Designing a nanobody against an SGNH hydrolase-type esterase domain

The starting design is a nanobody (VHH) of 115 residues, modelled against an SGNH hydrolase-type esterase domain-containing protein from Alphaproteobacteria.

Target sequence: MGGASAHADEAKRILVFGDSNSWGWKAKLEAFPVERFGDDERWAGVMATGLGEDYTVIVDGLNGRTTDLDFGEDLGALAAEDFNGAKDLPEVLAKNLPLDLVVVMLGTNDAQAQFDRNADQVAQGAMHLVDIVRNINGGVLTTYGTPKVLLVTPPPMGDISKTPLSANMAGGVEISQQFADAFDRAAKLANVPVFDAGSVIGTSGIDGIHLTAEEHAILGKAVAKQIEAGVLVN

Starting nanobody: QVQLQESGGGLVQPGGSLRLSCAASGSIRSYYTLGWYRQPPGKQREWVATITPYNTTAYADSVKGRFAISRDNAKNTVYLQMNDLKPEDTAVYYCNAFNFTSNSWGQGTQVTVSS

Here is the predicted structure of the unmutated complex.
Amino acid sequence: MGGASAHADEAKRILVFGDSNSWGWKAKLEAFPVERFGDDERWAGVMATGLGEDYTVIVDGLNGRTTDLDFGEDLGALAAEDFNGAKDLPEVLAKNLPLDLVVVMLGTNDAQAQFDRNADQVAQGAMHLVDIVRNINGGVLTTYGTPKVLLVTPPPMGDISKTPLSANMAGGVEISQQFADAFDRAAKLANVPVFDAGSVIGTSGIDGIHLTAEEHAILGKAVAKQIEAGVLVN
Amino acid sequence: QVQLQESGGGLVQPGGSLRLSCAASGSIRSYYTLGWYRQPPGKQREWVATITPYNTTAYADSVKGRFAISRDNAKNTVYLQMNDLKPEDTAVYYCNAFNFTSNSWGQGTQVTVSS
């Protein structure tokens, strides 16, 4: 240790903030009830394995989470705003500080028919989350530093024609095909590191929305490489 | 937990029509999906149609253009209008409601299309 702060003697801390694809939704054609990949099979778990013991990865994924939109209706015991990433993220940050990095992968649920968003609007929702991370300072009664942020652009959706969820995602495939360009434009204007998940995976599973085991593995390894190559250094 | 009860099944000749109803014991406004599934004799249950709280719909390829799903929030009822029925539409039809915290199924109603 040599007299450095307690944080410097411990693993670097990374929060992954995401939706069903970070939660680990394992697709099937009936859709419900939802099945889940194991912790080490989900992309954030694969990332954690690739990074090794010098890192602690905290995963906060919620099925249905949007960037910054409330759902139109409460869903059972969950309020419409419980799905709104921008309303959740301050508490999630406060509970998990100190953090060295926040990795955000959200936007797929913004493309649902209920929200009437185009891809640039989805990217702006993601940038709202980046702004929340960049302005979080100290936490609750603490003085922790501001984490760095990596934006991961969700991959485009694939063939949704065979899933009941195609009703919810009507029009969303076309919107998601524009994510790479829209997120890249927004991230560059705001000088935000961005990694395009669509550059290494599609969404080729049986529902066209949720990652396969192979896509989880590829994405996790790719994001680990991004982190080791410089996100925390730069 | 909503309870669901299907009705409207029966015996019909090919080319005929039936309208299925699914009465819910509570509000259907808060369900992420409302849908119909069917189980043909000796086969696995299969998806037929979905409707959302915002009235977007989707259909399995085998029923597109012949079946129409609809909902009546005031009556807490989901409907499946089935037209141009074929022998392969013979199945037990199930209503389903899902809202992330509960997944409710009805008891099923038999539809038989006999030539």
């Amino acid at each position: 240790m040599g007299g450095a702060s307690a944080h410097a003697d411990e693993a670097k801390r990374i929060l992954v903030f995401g939706d069903s694809n970070s939660w680990g939704w394992k697709a099937k054609l009936e859709a419900f009830p939802v099945e889940r990949f194991g912790d080490d099979e989900r992309w954030a778990g694969v990332m954690a394995t690739g990074l090794g013991e010098d890192y602690t990865v905290i995963v906060d994924g919620l099925n249905g989470r949007t960037t910054d939109l409330d759902f139109g209706e409460d869903l059972g015991a969950l309020a419409a705003e419980d799905f709104n990433g921008a309303k959740d993220l301050p508490e999630v940050l406060a509970k998990n500080l100190p953090l060295d990095l926040v990795v955000v992968m959200l936007g797929t649920n913004d493309a649902q028919a209920q929200f009437d968003r185009n891809a640039d609007q989805v990217a702006q929702g993601a940038m709202h989350l980046v702004d929340i991370v960049r302005n979080i300072n100290g936490g609750v009664l603490t003085t922790y530093g501001t984490p760095k942020v990596l934006l991961v652009t969700p991959p485009p959706m694939g063939d949704i024609s065979k899933t009941p969820l195609s009703a919810n995602m009507a029009g969303g495939v076309e919107i998601s095909q524009q994510f790479a360009d829209a997120f890249d434009r927004a991230a560059k204007l705001a000088n935000v590191p961005v990694f395009d998940a669509g550059s290494v995976i599609g969404t080729s599973g049986i529902d066209g929305i949720h990652l396969t085991a192979e896509e989880h593995a590829i994405l996790g390894k790719a994001v680990a490489k991004q982190i080791e190559a410089g996100v925390l250094v730069n | 937990q909503v309870q669901l009860q299907e009705s409207g099944g029966g015996l019909v000749q090919p080319g005929g029509s039936l309208r299925l109803s699914c009465a819910a014991s509570g509000s259907i406004r808060s369900y992420y999906t409302l849908g119909w599934y069917r189980q043909p004799p000796g086969k696995q249950r299969e998806w037929v149609a979905t409707i959302t709280p915002y009235n977007t719909t989707a259909y399995a390829d085998s029923v597109k253009g012949r079946f129409a799903i609809s909902r009546d929030n005031a009556k807490n009822t989901v409907y499946l209008q089935m037209n141009d029925l074929k022998p392969e539409d013979t199945a037990v039809y199930y209503c389903n409601a899902f809202n992330f915290t509960s997944n409710s199924w009805g008891q099923g109603t038999q539809v038989t299309v006999s030539s």

The nanobody sits on the target through its CDR3 loop: its Phe100 lies against the target's Gly64, Phe71 and Leu75, and its Asn103 against the target's Phe32. Residues are numbered sequentially along each chain, without an antibody numbering scheme. All structures and binding effects described here are computed, and none has been measured. Each round makes one edit to the best design so far and is compared with that design.

1. The verdict on P53L, in CDR2, is improved predicted binding. Pro53 has no steady contact with the target, whereas Leu53 rests against the target's Glu73, and the binder's Thr101 now meets the target's Ala77. Leucine reaches farther than proline and frees the backbone from the proline ring, and either change could help the loop settle on the target. The edit is carried forward.

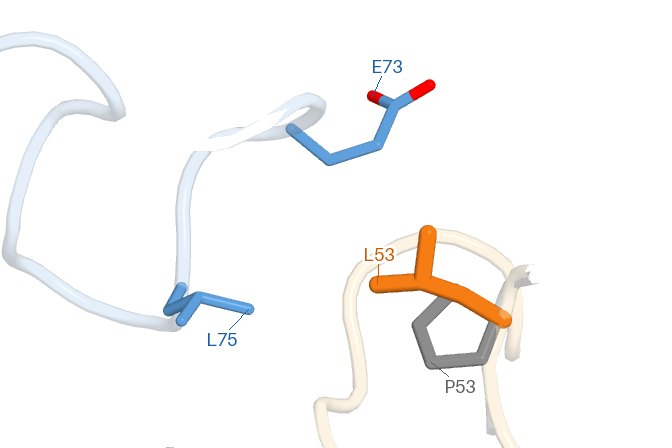
P53L is shown with the old side chain in gray, the new one in orange, and the target's Glu73 and Leu75 in blue. In every panel, a dashed line is a polar contact in that particular model; the description keeps to bonds found in a majority of the models.

2. N99V, in CDR3, is predicted to be strongly unfavorable for binding. Asn99 lies against the target's Leu75, but with valine the complex can no longer be modelled with confidence. A hydrophobic residue might seem a natural partner for leucine, yet valine branches close to the backbone and lacks asparagine's hydrogen-bonding amide. It may disturb the shape of the loop, though there are no reliable new contacts to check this against. Asn99 stays.

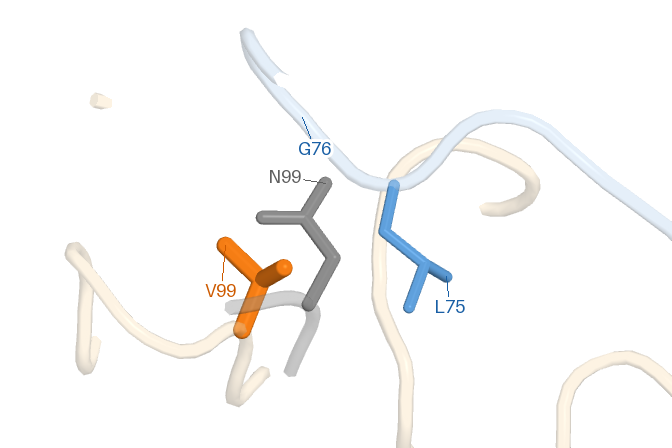
N99V is shown with the target's Leu75 and Gly76.

3. Per the model, S102D in CDR3 probably does not alter affinity for the target. Neither serine nor aspartate makes steady contact, so the new negative charge has no evident partner. Elsewhere, the backbone of the binder's Tyr32 loses its hydrogen bond to the target's Asn168, at no apparent cost. Ser102 is retained.

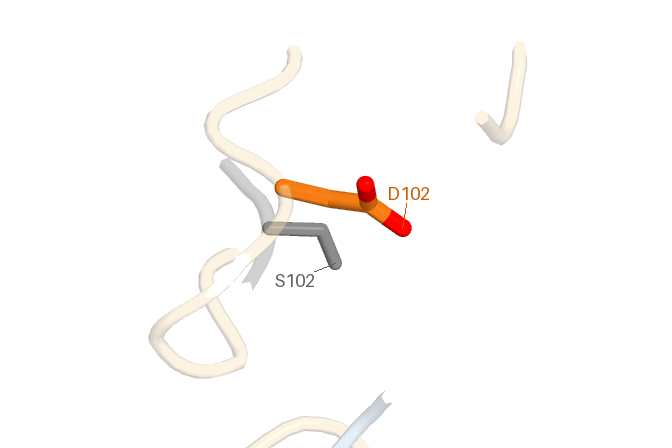
S102D is shown, with no target residue close enough to be drawn.

4. For Y54S, in CDR2, the predicted verdict is improved binding. Tyr54 lies against the target's Gln114 and hydrogen-bonds both to it and to the backbone of Gly72. Ser54 keeps the contact with Gln114 but gives up those bonds, while the binder's Tyr32 gains contact with the target's Leu165. Removing the bulky ring may let the neighboring loops seat better, outweighing the lost bonds. The best design so far becomes P53L+Y54S.

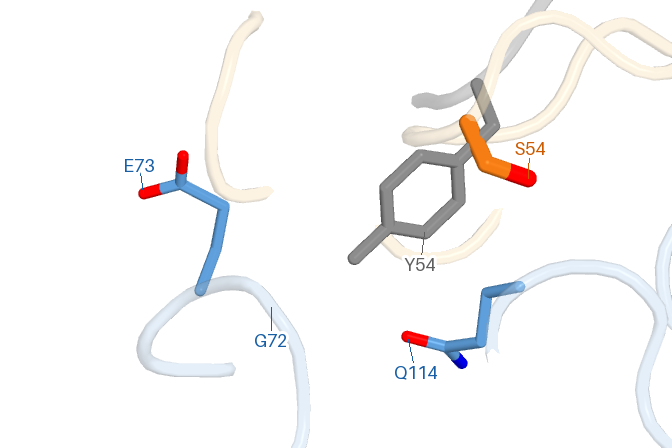
Y54S is shown with the target's Gly72, Glu73 and Gln114.

5. A58L, in CDR2, is strongly unfavorable for binding in the model. Ala58 sits against Ser166 and Ala167, in a helix of the target, and the leucine variant yields no trustworthy placement of the nanobody. The likely reason is lack of room: where a methyl group already reaches the helix, a longer side chain could push the surfaces apart. Ala58 is kept.

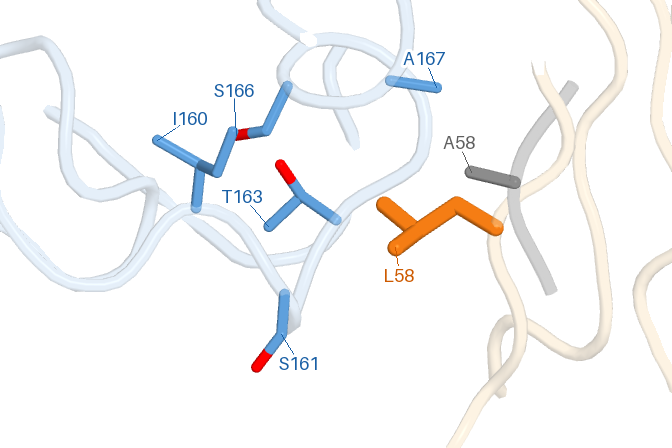
A58L is shown with the target's Ile160, Ser161, Thr163, Ser166 and Ala167.

6. According to the model, F100T in CDR3 probably lowers affinity by a wide margin. Phe100 nestles among the target's Gly64, Phe71, Leu75 and Phe83. Thr100 touches Leu75 and Leu78 and hydrogen-bonds to the backbone of Leu75 and Ala77, and the binder's Thr50 gains a bond to the backbone of the target's Pro164. However, the binder's Tyr32 and Asn103 lose contact with the target's Leu165 and Phe32, respectively. The new polar bonds apparently cannot replace a ring that covers a hydrophobic, partly aromatic patch. Phe100 stays.

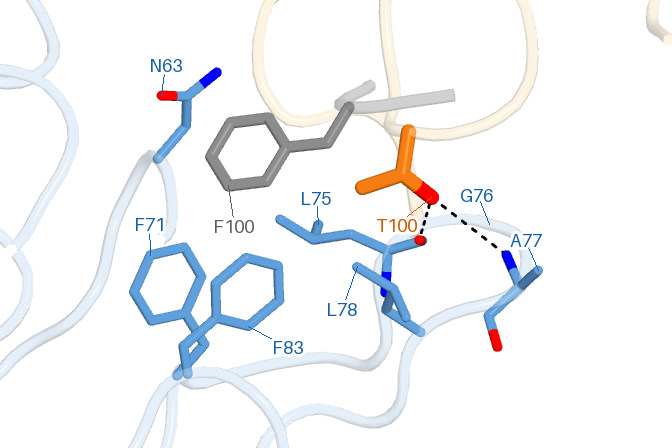
F100T is shown with the target's Asn63, Phe71, Leu75, Gly76, Ala77, Leu78 and Phe83.

7. The computed verdict on S30K, in CDR1, is essentially unchanged binding. Ser30 only grazes the target loop from Glu73 to Gly76. Lys30 lies against Glu73 but forms no salt bridge, despite the opposite charges. The binder's Leu53 also touches Glu73 in this variant, while its Tyr32 loses the target's Leu165. These small shifts may cancel, and a flexible lysine near an acidic residue need not pair with it. The edit is not carried forward.

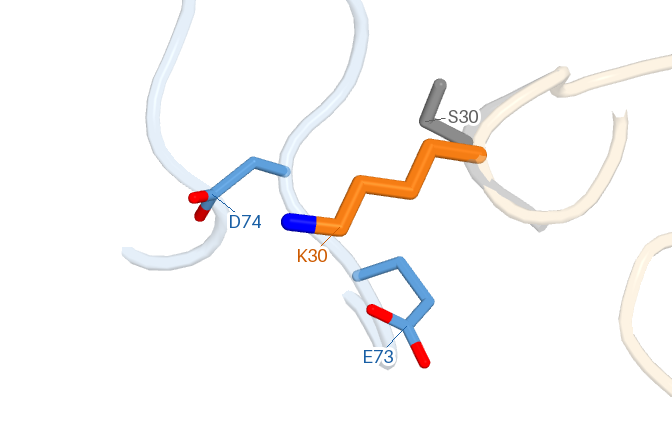
S30K is shown with the target's Glu73 and Asp74.

8. T50Q, in CDR2, is expected to be strongly unfavorable for binding. Thr50 touches the target's Ala167, and the longer Gln50 reaches Pro164 as well, while the binder's Leu53 meets the target's Glu73. The losses are widespread: the binder's Tyr32 leaves the target's Leu165, and in the framework, Trp47 leaves the target's Lys162 and Arg45 loses its salt bridge to the target's Glu30. Glutamine plausibly acts as a wedge, adding local contact while displacing the surrounding surface. Thr50 is retained.

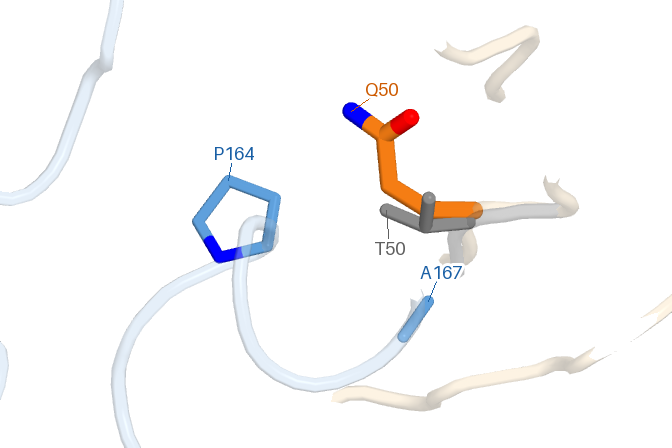
T50Q is shown with the target's Pro164 and Ala167.

9. Per the model, T52S in CDR2 probably boosts affinity for the target. Serine touches the target's Ala167 and Asn168 just as threonine does, so the visible gains lie elsewhere. The binder's Thr50 now rests on the target's Pro164 and hydrogen-bonds to its backbone, and Leu53 meets the target's Gln114. Removing a single methyl group seems to let CDR2 lie closer against the helix. The best design so far becomes P53L+Y54S+T52S.

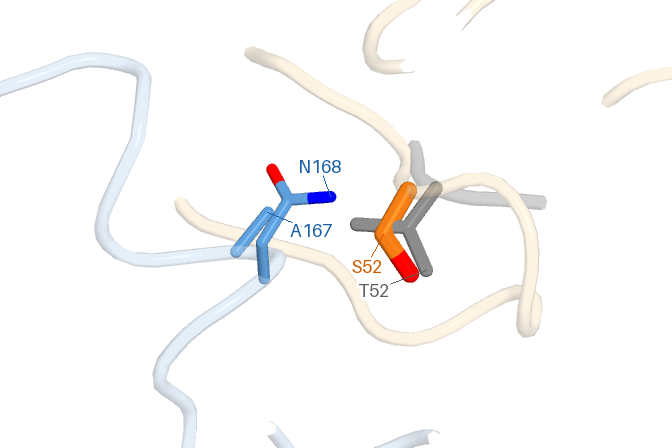
T52S is shown with the target's Ala167 and Asn168.

10. The verdict on L53F, in CDR2, is sharply reduced predicted binding. Phenylalanine keeps leucine's contact with the target's Gln114, but the contacts of neighboring CDR1 change. The binder's Tyr32 loses the target's Phe71 and Leu75, along with its hydrogen bond to Gln112. The binder's Tyr31 instead lies against Phe71 and Gly72 and bonds to the Gly72 backbone. The rigid ring may crowd Tyr32 out of place, with Tyr31 a poor substitute. Leu53, which fares better than either proline or phenylalanine, stays.

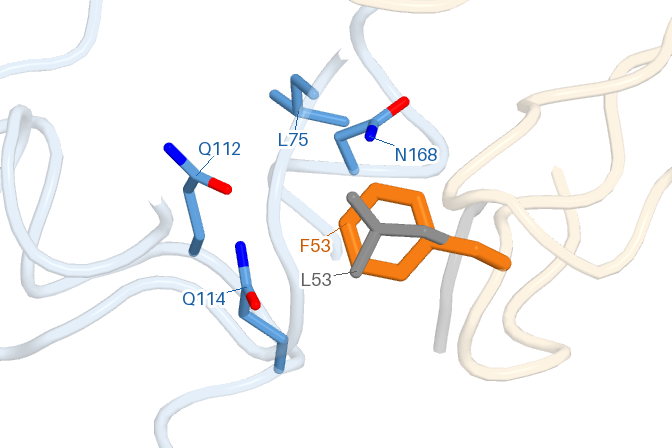
L53F is shown with the target's Leu75, Gln112, Gln114 and Asn168.

11. S102F, in CDR3, is predicted to be neutral for binding. In the best design so far, Ser102 just brushes the target's Phe32. Phe102 makes no lasting contact with that ring or anything else on the target, and the binder's Asn103 loses its own contact with Phe32. A hydrophobic side chain presumably adds little unless it points where it can be buried. Ser102 is kept.

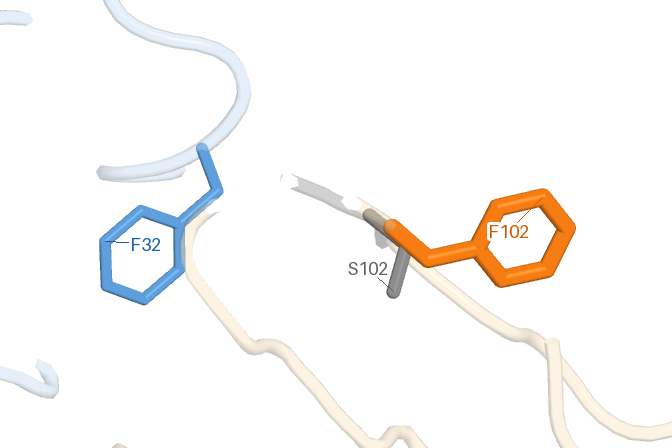
S102F is shown with the target's Phe32.

12. In the model, S102N probably leaves affinity unchanged. Serine's glancing contact with the target's Phe32 gives way to an equally faint one between asparagine and the target's Gly76. Acidic, aromatic and amide side chains all perform about as well as serine here, which suggests that this CDR3 position lies at the edge of the interface. The edit is not adopted.

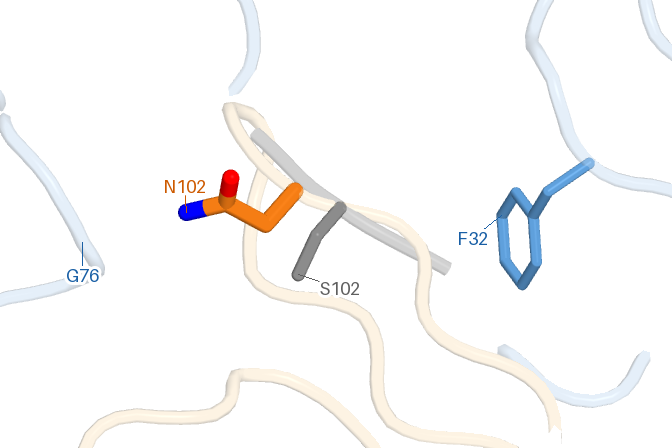
S102N is shown with the target's Phe32 and Gly76.

13. For Y32D, in CDR1, the computed verdict is greatly reduced binding. The binder's Tyr32 spans the target's Phe71, Leu75, Gln112, Leu165 and Asn168, hydrogen-bonding to Gln112 and, through its backbone, to Asn168. Asp32 keeps the backbone bond and adds another bond to Asn168, but packs only against Leu75. The binder's Leu53 shifts from the target's Gln114 to Glu73, and Arg45 loses its salt bridge to the target's Glu30. A short, charged side chain probably cannot fill this partly hydrophobic space and is costly to shield from water. Tyr32 stays.

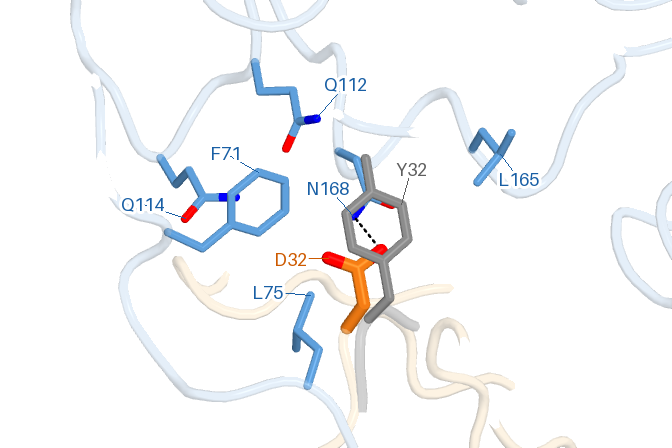
Y32D is shown with the target's Phe71, Leu75, Gln112, Gln114, Leu165 and Asn168.

14. S52I, in CDR2, is predicted to be strongly unfavorable for binding. Isoleucine still touches the target's Ala167 and Asn168, and the binder's Leu53, Thr56 and Thr101 gain contact with the target's Glu73, Ala167 and Ala77, respectively. But the binder's Tyr37 and Thr50 no longer pack against the target's Pro164, and the Arg45 salt bridge to the target's Glu30 breaks. Serine outperforms both threonine and isoleucine here, suggesting that branched bulk holds the nanobody off the helix. Ser52 is retained.

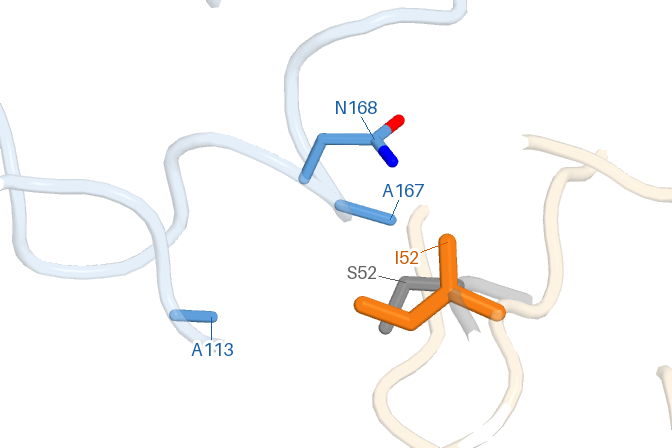
S52I is shown with the target's Ala113, Ala167 and Asn168.

The best design overall is the one from round 9, P53L+Y54S+T52S, with all its edits in CDR2. It is predicted to bind far better than the starting design, and its interface is modelled with confidence.

Final nanobody: QVQLQESGGGLVQPGGSLRLSCAASGSIRSYYTLGWYRQPPGKQREWVATISLSNTTAYADSVKGRFAISRDNAKNTVYLQMNDLKPEDTAVYYCNAFNFTSNSWGQGTQVTVSS

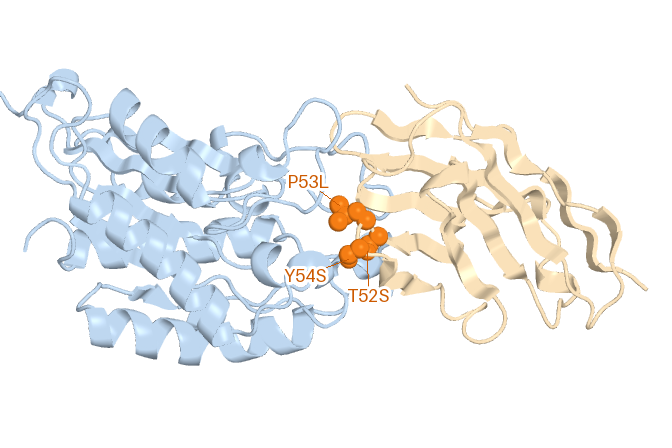
The whole final complex is shown with the target in pale blue, the binder in pale orange, and the side chains that differ from the start as orange spheres.

For this target, the predictions favor aromatic side chains on the hydrophobic patch around its Phe71 and Leu75. The binder's Phe100 covers that patch and reaches the target's Phe83, while Tyr32 links it to the target's Gln112, Leu165 and Asn168. The small polar or charged replacements tried at these positions fare much worse, even with new hydrogen bonds. Beside Phe100, asparagine is preferred to valine at position 99.

Against the target's helix from Pro164 to Asn168, the predictions favor small side chains: Thr50, Ser52 and Ala58. Near the target's Gln114, they favor a medium-sized aliphatic Leu53 and a small Ser54, with aromatic rings doing worse at both positions.

Other contacts surround this core, although no edit tests them directly. The binder's Arg29 and Arg45 form salt bridges with the target's Glu73 and Glu30, its Tyr37 and Trp47 rest on the target's Pro164, and its Phe98 and Asn103 lie against the target's Phe32. The substitutions tried at binder positions 30 and 102 make little difference. Above all, the predictions favor keeping the aromatic anchors and avoiding extra bulk in CDR2, where a larger side chain can hold its own contacts while costing those of its neighbors.